# Fitting a nanobody to an RNA 2',3'-cyclic phosphodiesterase

This site on a Bacillaceae RNA 2',3'-cyclic phosphodiesterase poses a mixed chemical problem. Aromatic rings and exposed backbone lie among lysines and arginines, so a binder must cover greasy surface while finding partners for the polar groups it buries. Every structure and outcome here is computed, and no binding has been measured.

Target: MAQHPHYFIGLTVSEEARRDLHTMEQRYSQTLLFKKWVHPQDYHLTLAFLGGSSDSQIEKVKQEVREYVKDVPPFSLALKGVGTFGKKEEPRIFWAGVTDPKELHILQRQVVHACETLGFTFDNKPFRPHITLSRKWKGKGSYQKNVEELQVEKDLTSSSWKVTNCVLFRTHLDRTPKYEIMATFPFGNVEEE

Starting nanobody: QVQLVESGGGSVQAGGSLRLSCAASGSIEYFFYIGWYRQAPGKQRELVAAIYFYSNRNYADFVKGRFTISRDNAKNTVYLQMNSLKPEDTAVYYCKASDTEDDTDDEDDGYWGQGTQVTVSS

The predicted pose of the binder on its target:
Amino acid sequence: MAQHPHYFIGLTVSEEARRDLHTMEQRYSQTLLFKKWVHPQDYHLTLAFLGGSSDSQIEKVKQEVREYVKDVPPFSLALKGVGTFGKKEEPRIFWAGVTDPKELHILQRQVVHACETLGFTFDNKPFRPHITLSRKWKGKGSYQKNVEELQVEKDLTSSSWKVTNCVLFRTHLDRTPKYEIMATFPFGNVEEE
Amino acid sequence: QVQLVESGGGSVQAGGSLRLSCAASGSIEYFFYIGWYRQAPGKQRELVAAIYFYSNRNYADFVKGRFTISRDNAKNTVYLQMNSLKPEDTAVYYCKASDTEDDTDDEDDGYWGQGTQVTVSS
């Protein structure tokens, strides 16, 4: 029997940020050889990963997340630099960073708390905001040496965009782009502006 | 390459407990997930429990609170504590790690251990 579909709560990016990320991906993907690069329509910032979840669990998640995030103040984000997780020579994740407002951490905490009321469990691992661009270094030699040869001279930056909601994503492993928005959760009466 | 080696399997009476360990040759913190699968004779391999990069844990429905997955990043080791074992838990248990969410038959998306046998007698 196949596992339940995977779900997560996250943030989309602005169209401008999407273009900036895609432009960078096109420039670097021919030289920074990673196994998988994220499709431009799939760029996101994960707040809480739920994994395989039943339909009934997900309906409860929608209800609880909506309630827990409704009072979070809207905030702005912008792209800020790139980085990796894993060994510097062979990273497992290559990501774009974002600016780090306190409201982003408040939001993430509220989303996790909502999910915990429903029995989801999370380790006590710090939240590290990022937008994954690709996974698993496959290049010859060191990632670090390849990045130096490209002479990445500037941090990735973008215009800021306003974050007024988070969304529930479902993963579809049989298509690209693979993430479907299942629900949208507005913050702090943002629809009144 | 990361190598995974399971241990802790064996024979136990129904109602008993076993603790499985999966030792990795390198860091386990940055995989998309790491966890346990099992395969009984004549059956398909099935997920038992996983820990994801984002720190959440998932369990198969049949676990029903009897098993607990945990990890020790300093020792590069993942554990499966199995309590209240039943004869239907008899299987080879495999440790698996993956860099991606895609859990297809594409062999280059994951690392598997060799397996450890668990036998639960009535």

Numbering runs sequentially along each chain, without an antibody scheme. All edits are to the nanobody, and each mutant is built on and compared with the incumbent, the best design so far.

## The aromatic residues and their neighbours

We begin with Tyr30 to Gly in CDR1, plus Phe53 to Gly and Tyr54 to Glu in CDR2. The mutant underperforms badly in silico and has no reliable pose. Tyr30 had rested on the target's Phe85, Gly86 and Arg92, Phe53 on its Phe85, Ile93 and His130, and Tyr54 on its Thr46 and Phe49. Losing these rings together probably removes too much packing.

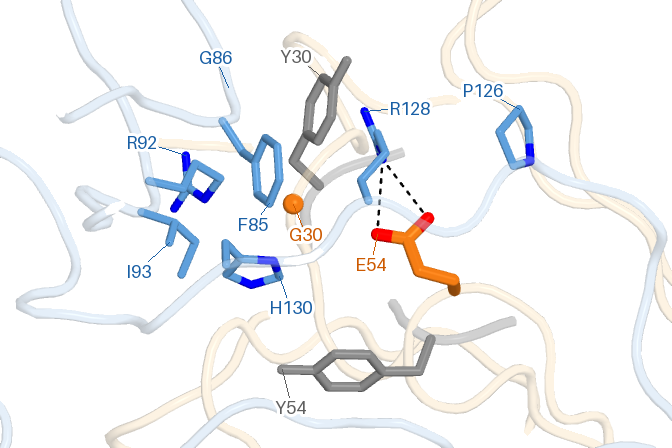
Tyr54 to Glu and Tyr30 to Gly near target Phe85, Arg92 and His130, with old side chains gray, new ones orange and target residues blue. In every panel, a dashed line is a polar contact in that particular model; a bond that most other predictions lack is treated as absent in the text.

Tyr30 to Ser and Phe32 to Asn in CDR1, Asn56 to Trp in CDR2 and Glu101 to Ser in CDR3 are expected to reduce affinity sharply. The model cannot place this mutant with confidence. Phe32 had covered target Phe49 and Arg135, Asn56 had hydrogen-bonded to the Phe49 backbone, and Glu101 to target His6 and Thr171. Shortened side chains and added bulk at 56 are both plausible causes.

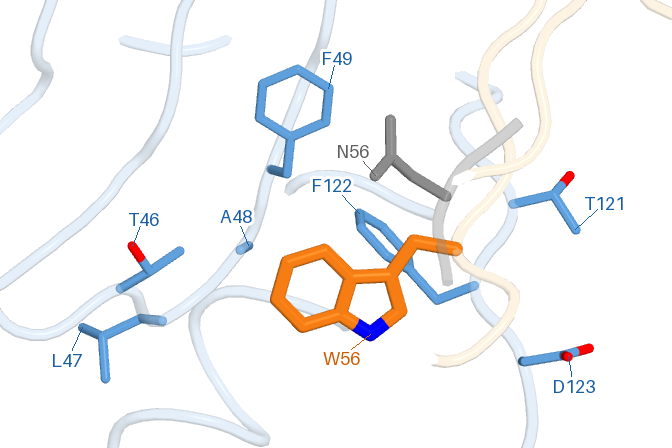
Asn56 to Trp beside target Phe49, Thr121 and Phe122.

Combining Phe31 to Arg in CDR1, Ser55 to Arg in CDR2 and Asp109 to Gln in CDR3 gives what is expected to be a much weaker binder. Arg31 sets a positive charge against target Arg92, where a neutral ring had packed. Arg55 keeps the main-chain bond to target Asp123 but lies against Lys125, and Gln109 loses the salt bridge to target Lys35. Adding positive charge to face an already basic surface is the likely trouble.

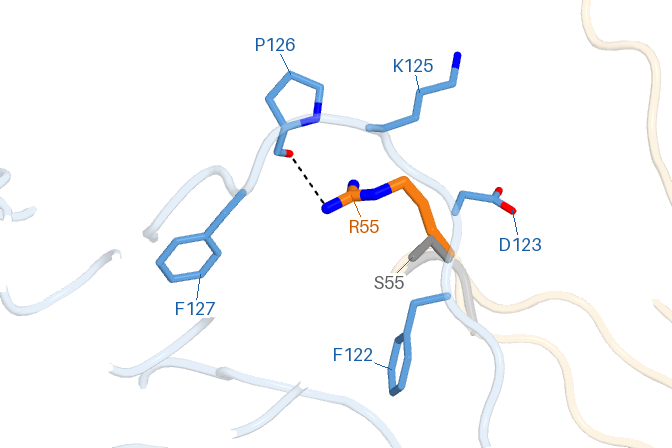
Ser55 to Arg near target Asp123 and Lys125.

Next come Tyr30 to Gly, Tyr54 to Glu, Arg57 to Ile in CDR2 and Thr100 to Ile in CDR3. This mutant outperforms the starting design in silico and becomes the incumbent, with all four edits carried forward. Ile57 gives up a salt bridge to target Asp123, but keeps the main-chain bond to Thr121 and packs along Thr121, Phe122 and Asp123. Glu54 still lies on target Thr46 and Phe49, Gly30 only grazes the surface, and Ile100 loses threonine's contact with target Lys36. Since the edits at 30 and 54 also appeared in the first mutant, suspicion there falls on the loss of Phe53, although the other edits here could be compensating.

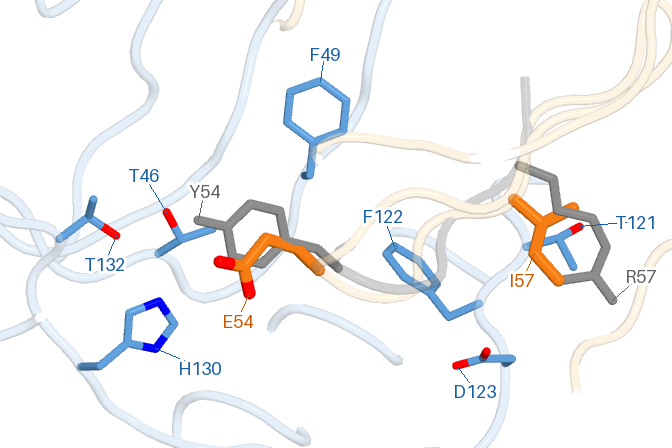
Tyr54 to Glu and Arg57 to Ile with target Thr46, Phe49, Thr121 and Asp123.

With Gly30 to Arg, Phe32 to Tyr and Asp109 to Gly, the design falls far behind in silico, and no trustworthy pose emerges. Arginine would sit near the target's Arg92 and Arg135, while glycine forfeits salt bridges to its Lys35 and Lys136. Electrostatics again seems a reasonable explanation, though the new hydroxyl near target Phe49 may contribute.

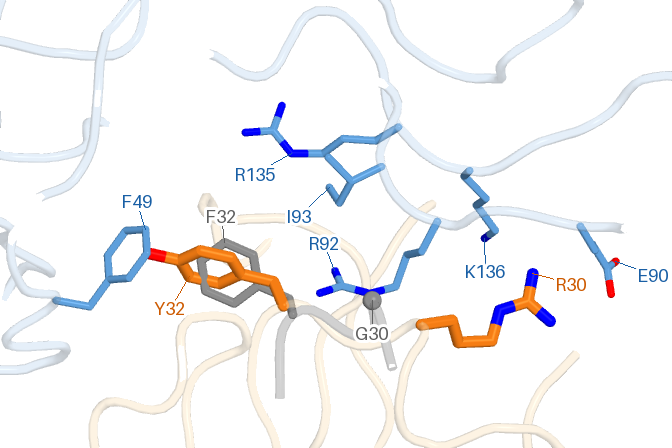
Gly30 to Arg and Phe32 to Tyr near target Phe49, Arg92 and Arg135.

## CDR2 along the target backbone

Ser55 to Gly and Asn56 to Ala, with Thr104 to Ser in CDR3, leave predicted affinity essentially unchanged, so the incumbent stays. Gly55 loses serine's side-chain hydrogen bond to target Asp123 but retains the main-chain one. Ala56 still meets target Phe49 and Phe122 without asparagine's hydrogen bond, and position 104 stays off the interface. Neither polar CDR2 side chain looks essential.

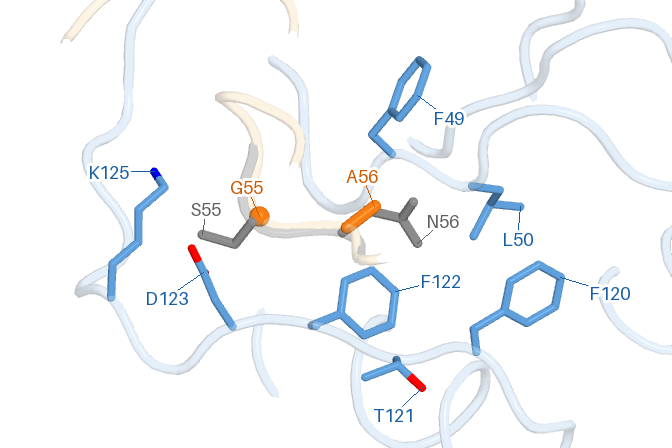
Asn56 to Ala and Ser55 to Gly beside target Phe49, Phe122 and Asp123.

Ser55 to Gly with Asn56 to His and, in CDR3, Glu107 to Pro is expected to enhance affinity, and all three edits enter the incumbent. His56 settles among target Phe49, Leu50, Phe120 and Phe122, hydrogen-bonding to the backbone of Leu50 and Thr121. A small polar ring suits such a mixture of aromatic surface and peptide groups. Position 107 has no lasting contact before or after, but proline could stiffen the loop, so histidine cannot take sole credit.

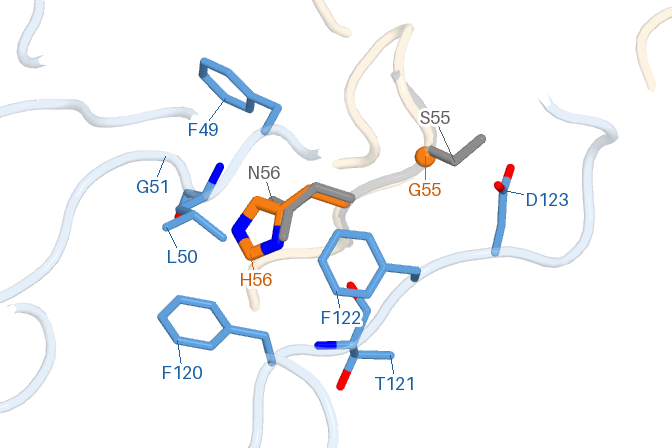
Asn56 to His and Ser55 to Gly among target Phe49, Leu50, Thr121 and Phe122.

Gly55 to Ile, His56 to Tyr and Asp99 to Arg in CDR3 underperform heavily in silico, leaving the binding mode unresolved. Asp99 had formed salt bridges with target Arg92 and Lys136, so reversing its charge should turn attraction into repulsion. The larger CDR2 side chains may also crowd the approach to target Asp123.

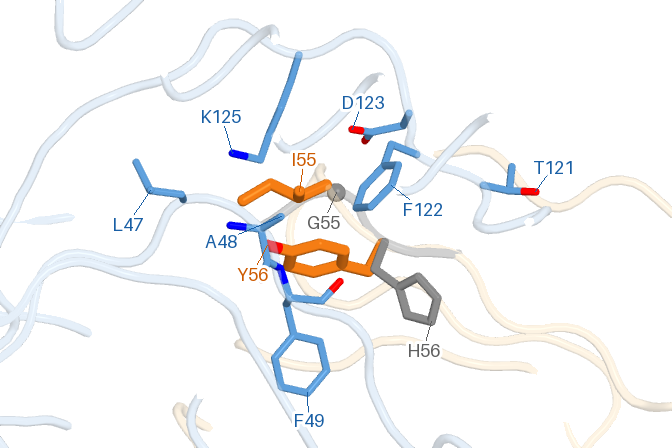
His56 to Tyr and Gly55 to Ile, laid onto the incumbent's pose, near target Phe49, Phe122 and Asp123.

Glu29 to Gln in CDR1, Phe32 to Leu and Ile57 to Leu together are expected to weaken binding greatly. No dependable pose is found. Glutamine cannot keep the salt bridge to target Arg128, leucine at 32 lacks a flat face for target Phe49, and the branch at 57 moves beside target Thr121. Each edit is conservative, and we cannot separate their costs.

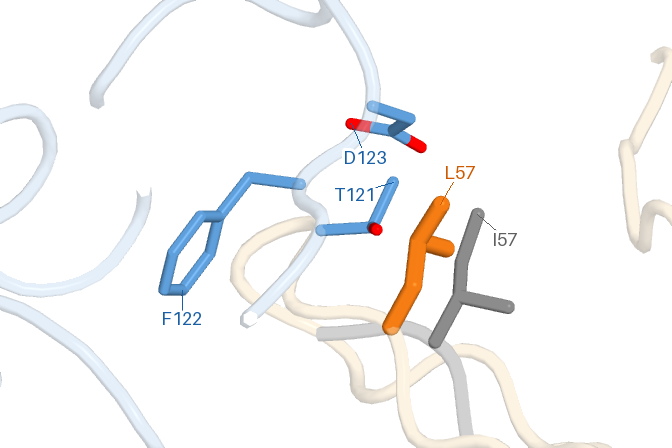
Ile57 to Leu along target Thr121, Phe122 and Asp123.

## CDR3 and the edges of the site

His56 to Ile accompanies three CDR3 edits, Asp99 to Tyr, Asp106 to Gln and Asp108 to Trp. A much weaker binder is expected, and its placement is uncertain. Between them, these aspartates had paired with the target's Lys35, Arg92, Lys136 and Lys138. Neutralizing them probably strips CDR3 of its grip, while isoleucine cannot make histidine's hydrogen bonds.

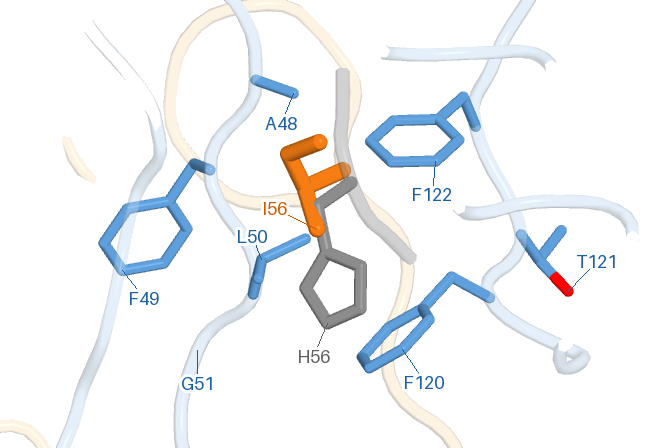
His56 to Ile, laid onto the incumbent's pose, near target Phe49, Leu50 and Phe122.

The mutant carrying Ser27 to Asn in CDR1, Phe32 to Leu and Ile51 to Leu in CDR2 does far worse in silico and yields no convincing complex. Ser27 had touched target Gly86 and Lys87, and Ile51 target Asp123. Phe32 to Leu has now featured in two large losses, which suggests, without isolating it, that the ring on target Phe49 matters.

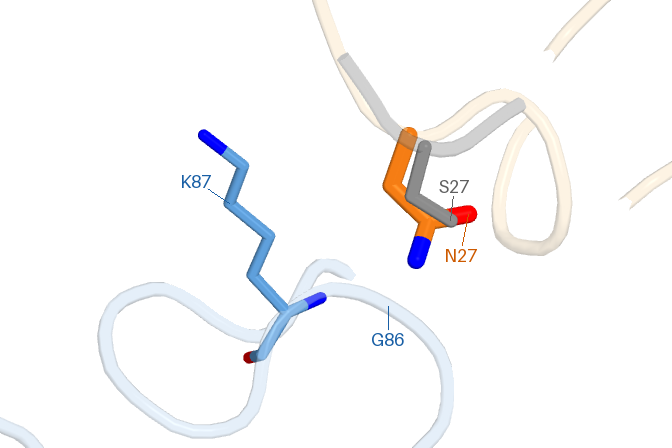
Ser27 to Asn beside target Gly86 and Lys87.

Gly55 to Thr, with Glu101 to Gly and Tyr111 to Leu in CDR3, is expected to cut affinity steeply. Again there is no secure pose. Glu101 had hydrogen-bonded to target His6 and lain against Phe49, Thr171 and Leu173, contacts that glycine cannot reach. Leucine also lacks the hydroxyl Tyr111 offered target Lys136, and threonine adds a branch beside target Asp123.

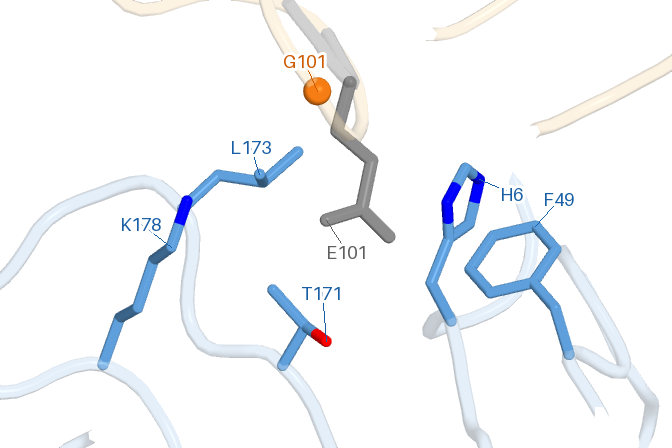
Glu101 to Gly, laid onto the incumbent's pose, near target His6, Thr171 and Leu173.

Ser27 to Asp, Tyr52 to Phe in CDR2, Glu54 to Arg and Glu101 to Asp underperform by a wide margin in silico, without a credible pose. Tyr52 and Glu54 had both packed on target Phe49, and arginine brings positive charge into a basic site. Aspartate at 101 keeps its charge but may be too short to reach target His6.

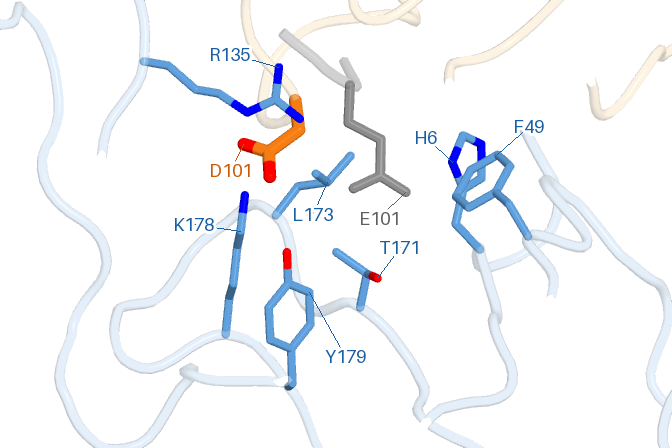
Glu101 to Asp, laid onto the incumbent's pose, near target His6, Thr171 and Lys178.

For Gly55 to Leu, with Asp102 to Tyr and Asp103 to Leu in CDR3, the expectation is a weaker binder. Tyr102 extends aspartate's contact with target Leu173 to Pro5, His6 and Thr171, and the previously free position 103 makes main-chain bonds to target Gln3 and His6. Leu55 packs on target Asp123 and Lys125. However, Phe32 and Glu54 leave target Phe49, and Glu29 leaves target Phe85. Gains at the rim apparently fail to repay losses at the centre.

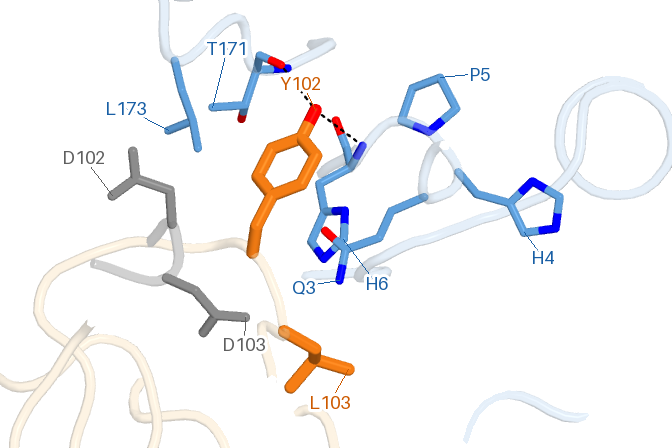
Asp102 to Tyr and Asp103 to Leu near target Gln3, His6 and Leu173.

## CDR2 beside the target's Phe122

Gly55 to Asp, Ile57 to Val and Asp109 to Glu are expected to lower affinity drastically, and the complex is poorly defined. Asp55 would face the like charge of target Asp123, valine offers less surface to target Thr121, and glutamate lengthens the partner of target Lys35. Repulsion or crowding at 55 seems the likeliest cause.

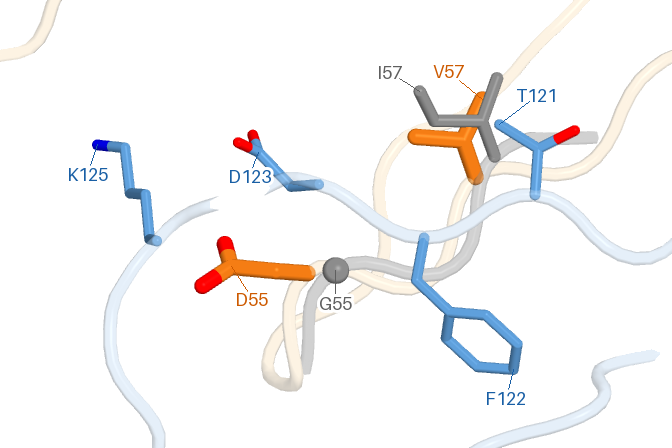
Gly55 to Asp and Ile57 to Val along target Thr121, Asp123 and Lys125.

Glu29 to Phe, His56 to Trp and Asp103 to Thr strongly underperform in silico. Phe29 still meets target Phe85 and Arg128, but without the salt bridge. Trp56 packs on target Phe49, Leu50, Gly51 and Phe122, yet loses histidine's hydrogen bonds, and position 103 remains free. The lost charge pair and the bulk at 56 may both count.

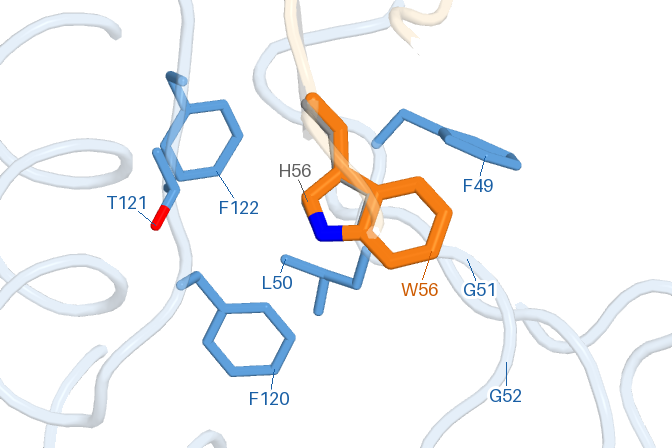
His56 to Trp among target Phe49, Leu50, Gly51 and Phe122.

His56 to Gly, with Thr104 to Ser and Gly110 to Asn in CDR3, is expected to give a stronger binder, and all three edits are kept. Gly56 surrenders histidine's hydrogen bonds and merely brushes target Phe49, Thr121 and Phe122, while neither CDR3 position engages the target. Elsewhere, Glu29 gains a hydrogen bond to the target's Gly86 backbone and Tyr52 regains target His6, though other contacts lapse. The contacts do not really explain the gain; glycine may let CDR2 turn with less strain.

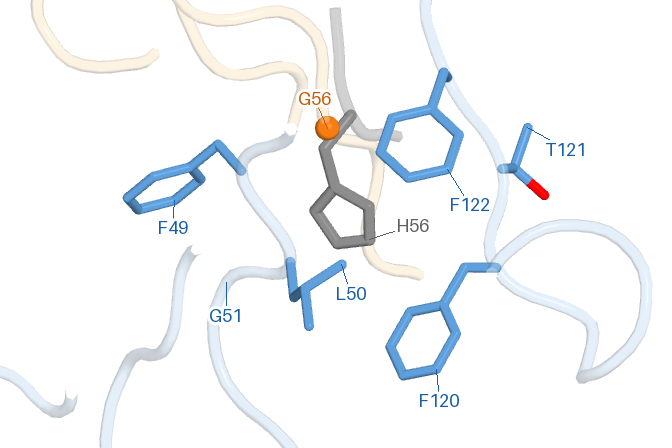
His56 to Gly near target Phe49, Thr121 and Phe122.

## What the target asks of a binder

This last incumbent is the best overall, with a confidently modelled interface, and it far outperforms the starting design in silico.

Final nanobody: QVQLVESGGGSVQAGGSLRLSCAASGSIEGFFYIGWYRQAPGKQRELVAAIYFEGGINYADFVKGRFTISRDNAKNTVYLQMNSLKPEDTAVYYCKASDIEDDSDDPDDNYWGQGTQVTVSS

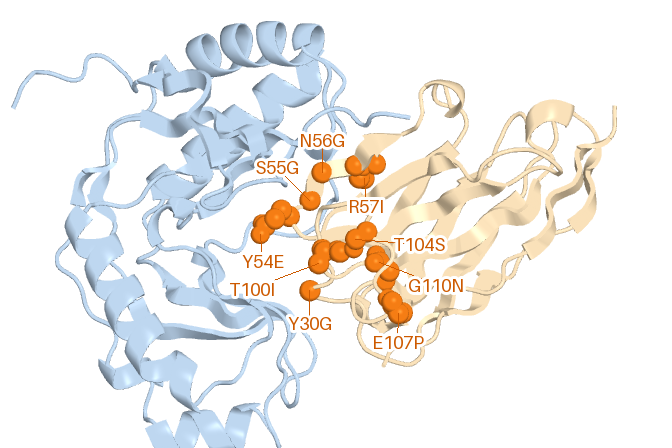
The final complex, target pale blue and nanobody pale orange, with side chains that differ from the start as orange spheres.

Because edits always came in groups, position-by-position advice is inference. The predictions favor an aromatic core, with the binder's Phe32 and Tyr52 on target Phe49, Phe53 on target Phe85 and Ile93, and Phe31 on target Arg92.

Around that core they favor acids. Glu29 pairs with target Arg128, Asp99 with Arg92 and Lys136, and Asp108 and Asp109 with the lysine patch around Lys35. Glu101 reaches target His6, Thr171 and Lys178, and Glu54 hydrogen-bonds to target His130.

CDR2 does best pairing its main chain with target Thr121 and Asp123, with glycine or serine at 55 and isoleucine at 57, while framework Arg71 supplies the salt bridge to Asp123. Position 56 fares best as glycine and also accepts histidine, asparagine or alanine.

The changes to avoid, on these predictions, are new positive charge, loss of the core rings or paired acids, anything larger than serine at 55, and tryptophan, tyrosine or isoleucine at 56.